The target, a RelE/ParE family toxin from a type II toxin-antitoxin system of a PVC group bacterium: MKRKITFYETAEGASPVEKFLRKQTVQVRKAVAAGFMHIQNDTNPEHLFRKMTATDGLWEIRIKQGGNIFRLLCFFHGSELIVVASGFQKKTQKTPRQEIKTAEARKKDYFRRQAQ

The starting binder, a 122-residue nanobody: QVQLVETGGGLVQAGGSLRLSCAASGNISSDMRLGWYRQAPGKQRELVAAINIVDITKYADSVQGRFTISRDNAKNAVYLQMNSLTPEDTAVYFCNAGNVASLRYVDDDDYWGQGTQVTVSS

Modelled complex:
């Protein structure tokens, strides 16, 4: 395993990404798990895991299942730890900018608490 | 209702390996968090390893790199591969299965096995 995925947690221990994923079907969760395994082993196709331009160091994990696209925004902690900050489905009414701002805020919160 | 039964414990020399298995009498579904905890004499039960609904794993610092959790939903089983064992790993090891609703704190609704003894001699 070349790198490790973990989920961002709030100071209270809540995992917004896990809550999002629990609302999805078992088929979606299996597809997400498979995508995570490929990313951790560095065997993923490039379209599955891409750096986002014009963001504060965010990357996007993109999972297709059943005609739907699920997106997970993440960031690196060092070179080998990937922290997943948020998840959403393409069909949501939220703009991509709102999701980016949420993920960037969670990245700042994550590193602030790591320095403590 | 789920009943969990651990197997694979025993006596092993330091540096050795063991593989623990946990079989369920009910269905361990992909929407349950699965884990292994351990309790040494005079100590609190502690998390050893966990695997979540999308196969993200978490390990106690003391076992990182030596232990591997895995599950096989087709066999209704969860495993703990333990390598490079030391006497500090001596404990009763418990299998745990939990519901999403208990994510914020340890919940009395979790399912626990009866435990299996692991003893590592020097």
């Amino acid at each position: 395993m070349k790198r490790k995925i973990t989920f961002y947690e709030t100071a209270e221990g809540a995992s917004p990404v896990e809550k999002f994923l629990r609302k999805q079907t078992v088929q979606v969760r299996k597809a997400v798990a498979a995508g995570f395994m490929h990313i951790q082993n560095d065997t993923n196709p490039e379209h599955l895991f891409r750096k986002m331009t014009a963001t504060d160091g965010l990357w996007e994990i993109r999972i297709k299942q059943g005609g739907n696209i699920f997106r997970l925004l993440c960031f690196f902690h060092g070179s080998e730890l990937i922290v997943v900050a948020s998840g959403f489905q393409k069909k949501t009414q939220k703009t991509p900018r709102q999701e980016i701002k949420t993920a960037e805020a969670r990245k700042k919160d994550y590193f602030r608490r790591q320095a403590q | 209702q789920v009943q969990l039964v651990e197997t694979g414990g025993g006596l092993v020399q330091a540096g050795g390996s063991l593989r623990l298995s946990c079989a369920a009498s009910g269905n361990i579904s992909s929407d349950m968090r699965l884990g292994w905890y351990r309790q040494a004499p005079g100590k609190q039960r502690e998390l050893v390893a966990a695997i979540n609904i999308v196969d993200i794993t978490k390990y106690a610092d003391s076992v990182q790199g030596r232990f591997t959790i895995s599950r096989d939903n087709a066999k209704n089983a969860v495993y703990l591969q333990m390598n490079s064992l030391t006497p500090e790993d001596t404990a009763v090891y418990f299998c745990n299965a939990g519901n999403v609703a208990s994510l914020r704190y340890v919940d009395d609704d979790d399912y626990w096995g009866q435990g299996t003894q692991v003893t590592v001699s020097s």

The site spanned a strand of the target, with Lys4, Ile5 and Phe7, and helices running from Glu18 to Gln40, where hydrophobic residues such as Leu21, Val32 and Phe36 lay among charged ones such as Arg22 and Arg29. Numbering here is sequential along each chain and follows no antibody scheme. All structures and changes in binding were computed, not measured. Each mutant was built on, and compared with, the best design so far, called the parent sequence.

The first mutation was asparagine 99 to aspartate, at a CDR3 position with no stable contact to the target. The mutant was a poorer predicted binder. Asp99 did form a backbone hydrogen bond with the target's Arg22, so the contacts left the loss unexplained.

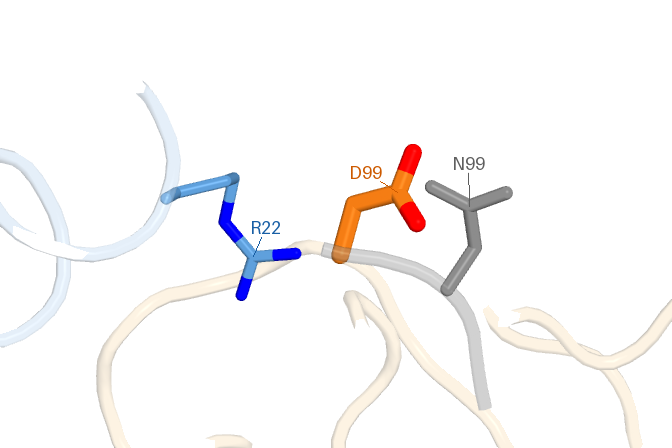
Asparagine 99 to aspartate near Arg22, with the old side chain in gray, the new one in orange and the target in blue. Throughout, dashed lines are the polar contacts of just the one model drawn; a bond that most other predictions lack is treated as absent in the text.

Next came isoleucine 56 to leucine, valine 100 to tryptophan and leucine 103 to tryptophan. Ile56, in CDR2, lay against the target's Ile5, Phe7 and Phe36; in CDR3, Val100 grazed Arg22 and Leu103 had no steady partner. Predicted binding was about the same, and the parent stayed. Leu56 kept all three hydrophobic neighbors, while Trp100 only brushed Glu18 and Arg22, and Trp103 brushed Glu9. The big rings apparently found little to grip.

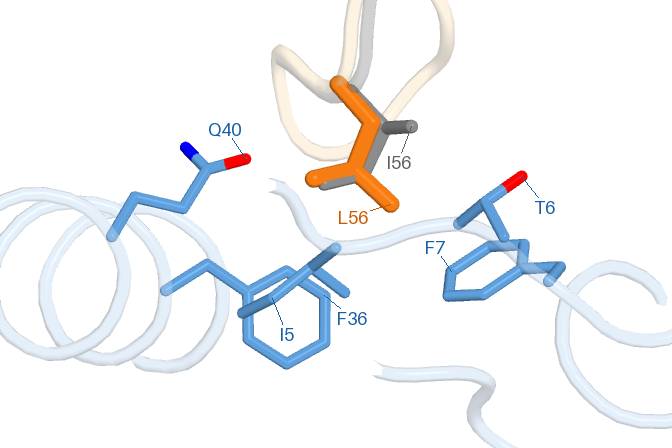
Isoleucine 56 to leucine beside the target's Ile5, Phe7 and Phe36.

Another mutant combined asparagine 52 to aspartate, isoleucine 56 to serine and leucine 103 to isoleucine. Asn52 lightly touched the target's Phe7 and Glu18, Ile56 covered the hydrophobic patch, and Leu103 was free. This was a far poorer predicted binder, with no reliable bound arrangement. A small, polar serine may have left the patch exposed, or the aspartate may have repelled Glu18.

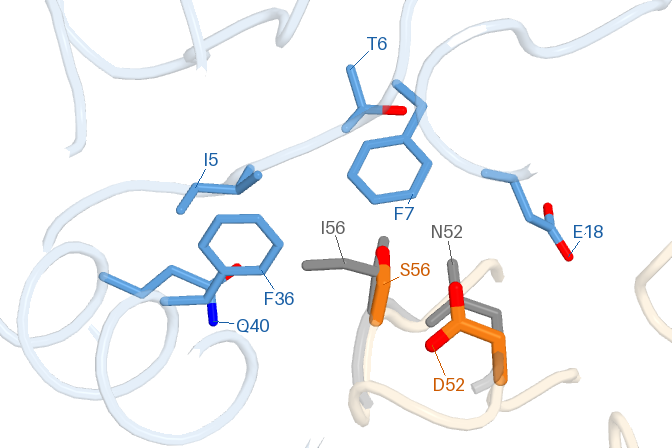
Isoleucine 56 to serine and asparagine 52 to aspartate, laid onto the parent's pose near the target's Phe7, Glu18 and Phe36.

Isoleucine 53 to lysine, valine 54 to isoleucine and threonine 57 to glutamine all fell in CDR2. Ile53 rested on the target's Glu18, Leu21, Arg22 and Arg29. Val54 nestled among Phe7, Leu21, Arg29, Val32, Ala33 and Phe36, and Thr57 hydrogen-bonded to Lys4. The mutant was predicted to bind far more weakly and could not be placed with confidence. A lysine between two arginines, or extra bulk at the enclosed position 54, might each have been enough.

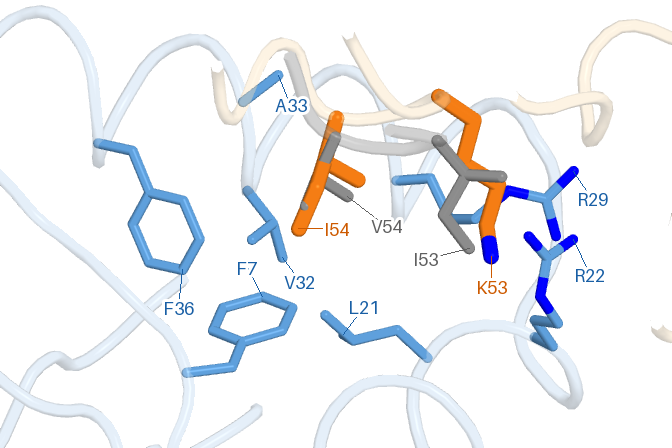
Valine 54 to isoleucine and isoleucine 53 to lysine, laid onto the parent's pose among the target's Leu21, Arg22, Arg29 and Phe36.

The following mutant carried methionine 32 to tyrosine in CDR1, with valine 100 to leucine and leucine 103 to alanine. Of the old residues, only Val100 reached the target, faintly, at Arg22. It was a better predicted binder and became the parent sequence. None of the new side chains made a steady contact, but the binder's Lys58 gained a salt bridge with the target's Glu9. The benefit may have been indirect, through loop shape, and could not be assigned to one mutation.

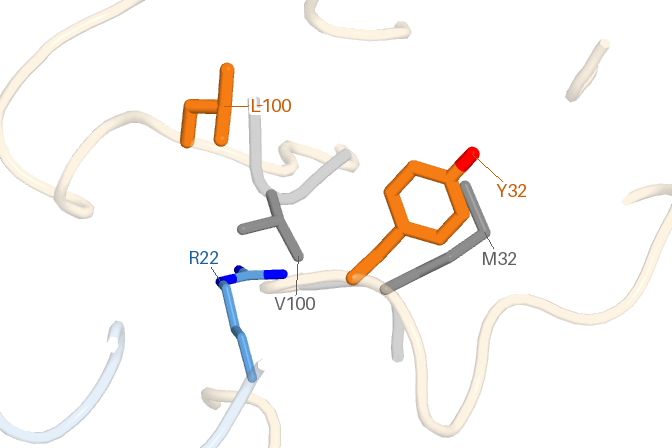
Valine 100 to leucine and methionine 32 to tyrosine, with the target's Arg22.

Glycine 98 to leucine changed a CDR3 residue that just reached the target's Arg22. Predicted binding weakened. Leu98 made no lasting contact, although the binder's Leu100 now leaned on Glu18. Glycine permits backbone shapes that other residues resist, and the loop may have needed that freedom.

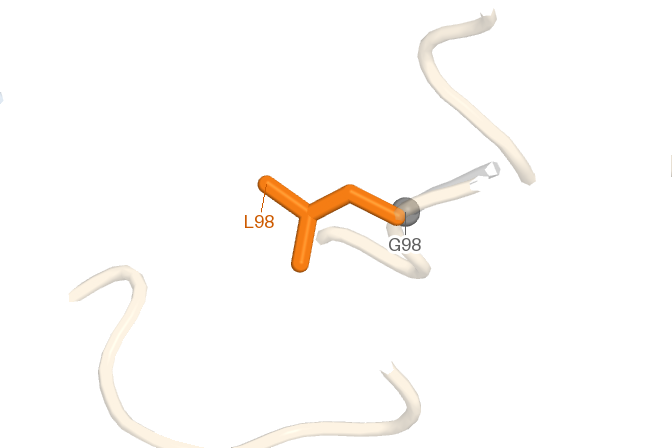
Glycine 98 to leucine, with no target residue close enough to draw.

Asparagine 52 to serine, isoleucine 56 to phenylalanine and glycine 98 to serine were tried together. Asn52 skimmed the target's Phe7, Ile56 sat on Ile5, Phe7 and Phe36, and Gly98 skimmed Arg22. The result was a much poorer predicted binder with no dependable pose. Phenylalanine is hydrophobic but may have been too bulky for the patch, though either serine could also have been responsible.

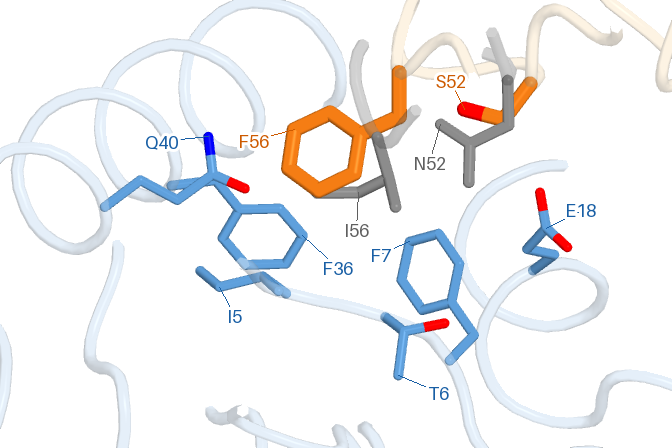
Isoleucine 56 to phenylalanine and asparagine 52 to serine near the target's Ile5, Phe7, Glu18 and Phe36.

Then came aspartate 31 to leucine, isoleucine 56 to leucine and tyrosine 105 to arginine. Asp31, in CDR1, had a backbone hydrogen bond to the target's Arg22 and a salt bridge to Arg29. Ile56 held its usual patch, and Tyr105, in CDR3, lay on Glu12 and Gly13. The mutant was predicted to bind more tightly, and all three mutations were carried forward. Leu31 kept the backbone bond but not the salt bridge, Leu56 matched isoleucine's contacts, and Arg105 had no steady partner. These contacts offered no explanation for the gain.

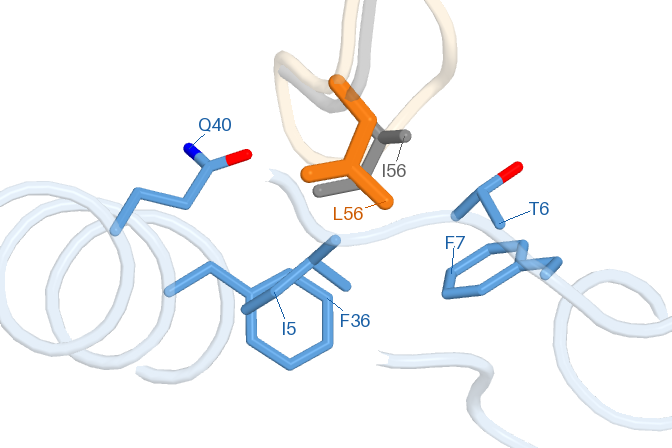
Isoleucine 56 to leucine against the target's Ile5, Phe7 and Phe36.

Asparagine 99 to aspartate returned on this parent, where Asn99 had a backbone hydrogen bond to the target's Arg22. Again it gave a poorer predicted binder, even though Asp99 formed a salt bridge with that arginine. Perhaps the charge cost more in lost hydration or loop shape than the pairing repaid.

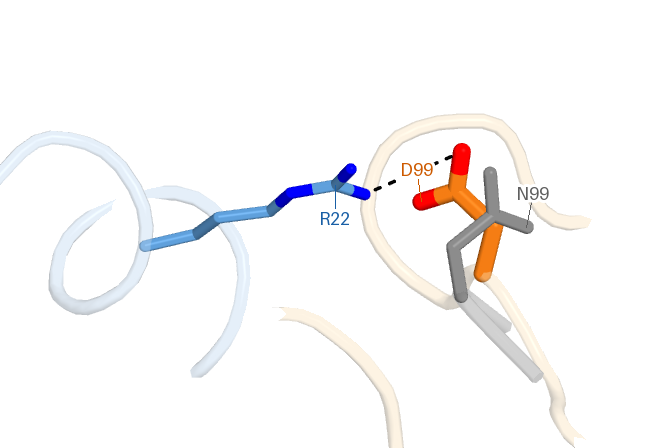
Asparagine 99 to aspartate beside the target's Arg22.

Aspartate 55 to tyrosine, leucine 56 to serine and glycine 98 to lysine replaced residues that met, respectively, the target's Ala33, the hydrophobic patch and the edge of Arg22. Predicted binding fell sharply, and no credible pose emerged. Serine at 56 had now appeared in two large losses, consistent with a need for hydrophobic cover, but it was never tested alone.

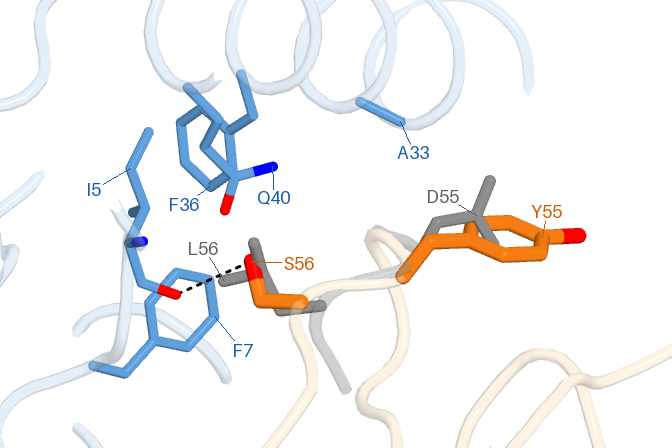
Leucine 56 to serine and aspartate 55 to tyrosine near the target's Phe7, Ala33 and Phe36.

Serine 30 to glycine, aspartate 55 to glycine and serine 102 to threonine touched all three loops. Ser30 hydrogen-bonded to the target's Arg29, Asp55 rested on Ala33, and Ser102 on Gly13. This mutant was predicted to bind much more weakly. All three positions lost steady contact, and the binder's Leu31 lost its bond to Arg22, which Tyr32 now lay against. The two glycines may have loosened the loops as well as removing contacts.

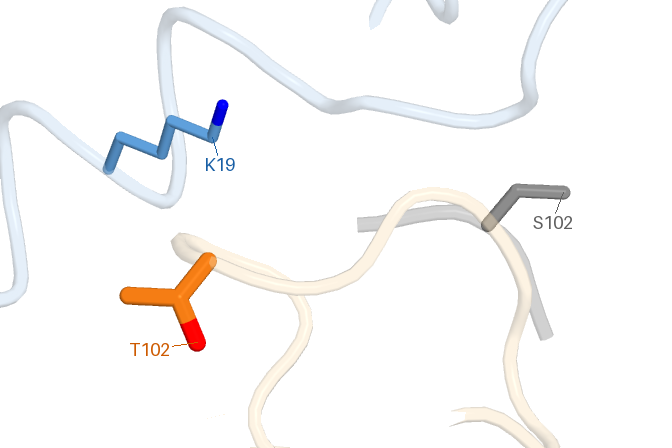
Serine 102 to threonine near the target's Lys19, with the old binder laid onto the new pose.

Lysine 58 to arginine altered the CDR2 residue paired with the target's Glu9. Predicted binding hardly moved, and lysine stayed. Arg58 made no steady contact, suggesting that the salt bridge had contributed little.

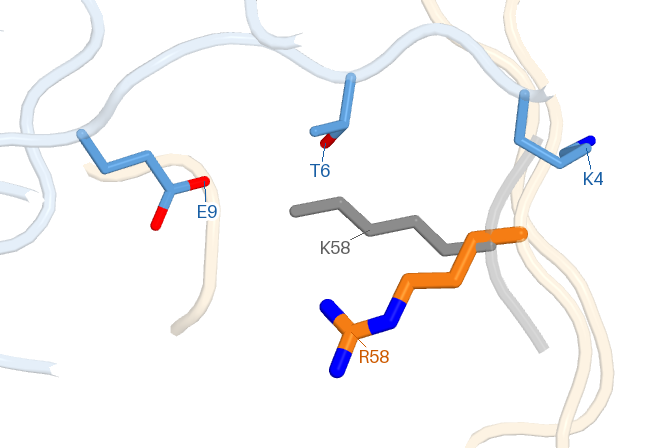
Lysine 58 to arginine near the target's Lys4, Thr6 and Glu9.

Isoleucine 53 to valine and valine 54 to leucine came with serine 102 to proline. The first two positions were packed around the target's Leu21 and Arg29, while Ser102 touched Gly13. The mutant was a far poorer predicted binder, and its placement was uncertain. Both CDR2 residues stayed hydrophobic, so exact shape may have mattered there, although proline could also have distorted CDR3.

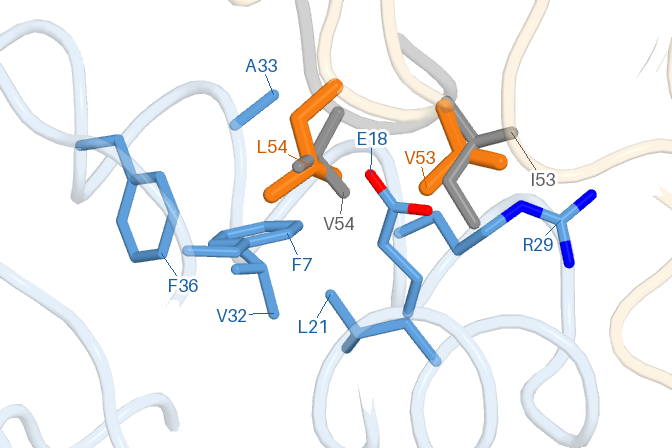
Valine 54 to leucine and isoleucine 53 to valine among the target's Phe7, Leu21, Arg29 and Phe36.

Alanine 101 to serine added a hydroxyl to a CDR3 residue resting on the target's Ser15 and Glu18. It was neither a better nor a poorer predicted binder, and was not kept. Ser101 held neither contact, so both were probably dispensable.

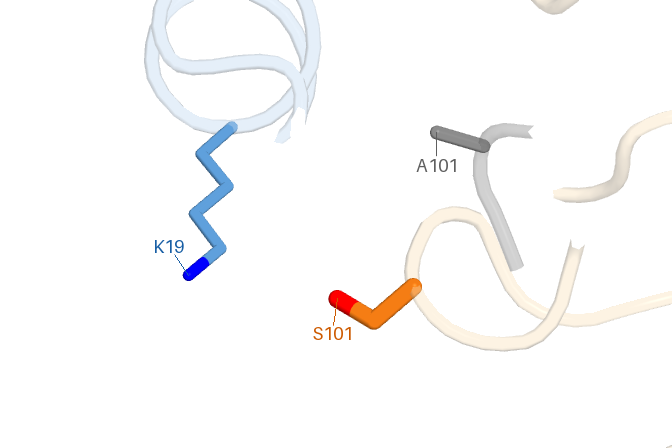
Alanine 101 to serine near the target's Lys19, with the old binder laid onto the new pose.

Asparagine 52 to lysine, aspartate 55 to glutamate and leucine 56 to methionine lengthened three CDR2 side chains. The originals grazed the target's Phe7, touched Ala33 and covered Ile5, Phe7 and Phe36, respectively. The mutant was predicted to bind far more weakly. Lys52 brushed Glu18 and Glu55 still met Ala33, but Met56 lay on Thr6 and Phe7, having left Ile5 and Phe36. The binder's Val54 also lost Phe7, and the backbone bonds from Leu31 to Arg22 and Thr57 to Lys4 disappeared. The longer side chains seemed to have unseated the loop.

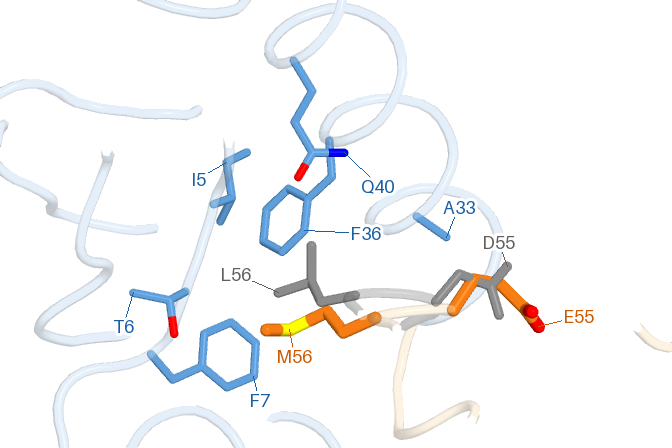
Leucine 56 to methionine and aspartate 55 to glutamate near the target's Thr6, Phe7, Ala33 and Phe36.

Serine 30 to aspartate changed the CDR1 residue that hydrogen-bonded to the target's Arg29. It made a better predicted binder and was kept. Asp30 formed a salt bridge with Arg29 and packed against Val26, plausibly replacing a neutral bond with a stronger charged one. Elsewhere, the binder's Arg33 paired with Glu18 while coming close to the like-charged Arg22, and Lys58 let go of Glu9.

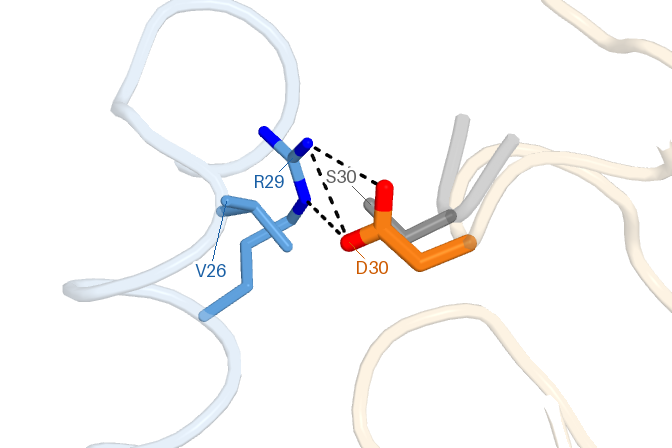
Serine 30 to aspartate beside the target's Val26 and Arg29.

That mutant was the best design overall: QVQLVETGGGLVQAGGSLRLSCAASGNISDLYRLGWYRQAPGKQRELVAAINIVDLTKYADSVQGRFTISRDNAKNAVYLQMNSLTPEDTAVYFCNAGNLASARRVDDDDYWGQGTQVTVSS

It differed from the start by Asp30, Leu31, Tyr32, Leu56, Leu100, Ala103 and Arg105. It was predicted to bind far more tightly, though confidence in its modelled interface was only moderate.

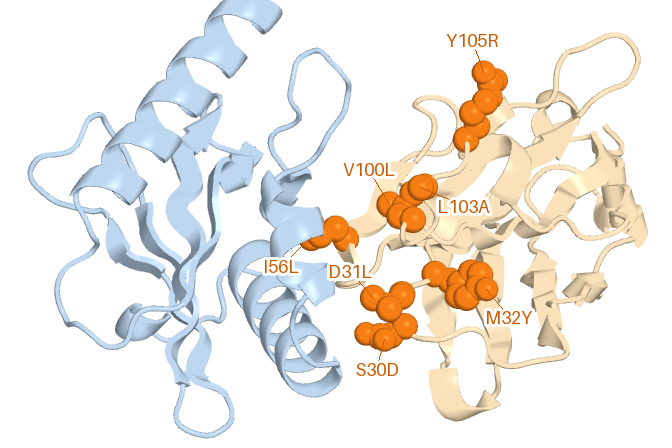
The final complex, with the target in pale blue, the binder in pale orange and the changed side chains as orange spheres.

Against this target, the predictions favored a closely fitted hydrophobic CDR2: Ile53 by the target's Leu21, Val54 between Leu21 and Phe36, and leucine or isoleucine at 56 over Ile5, Phe7 and Phe36. Backbone hydrogen bonds from Thr57 to the target's Lys4 and from Leu31 to Arg22 flanked that core. The clearest single gain came from an acidic side chain at 30, facing Arg29.

The predictions disfavored aspartate at 99 and leucine in place of Gly98. Every mutant that altered Asn52, Ile53, Val54 or Asp55, or put serine, phenylalanine or methionine at 56, was a far poorer predicted binder, although these mutations always came in groups. Positions 58, 100, 101 and 103 were more forgiving, and a new salt bridge did not by itself guarantee better predicted binding.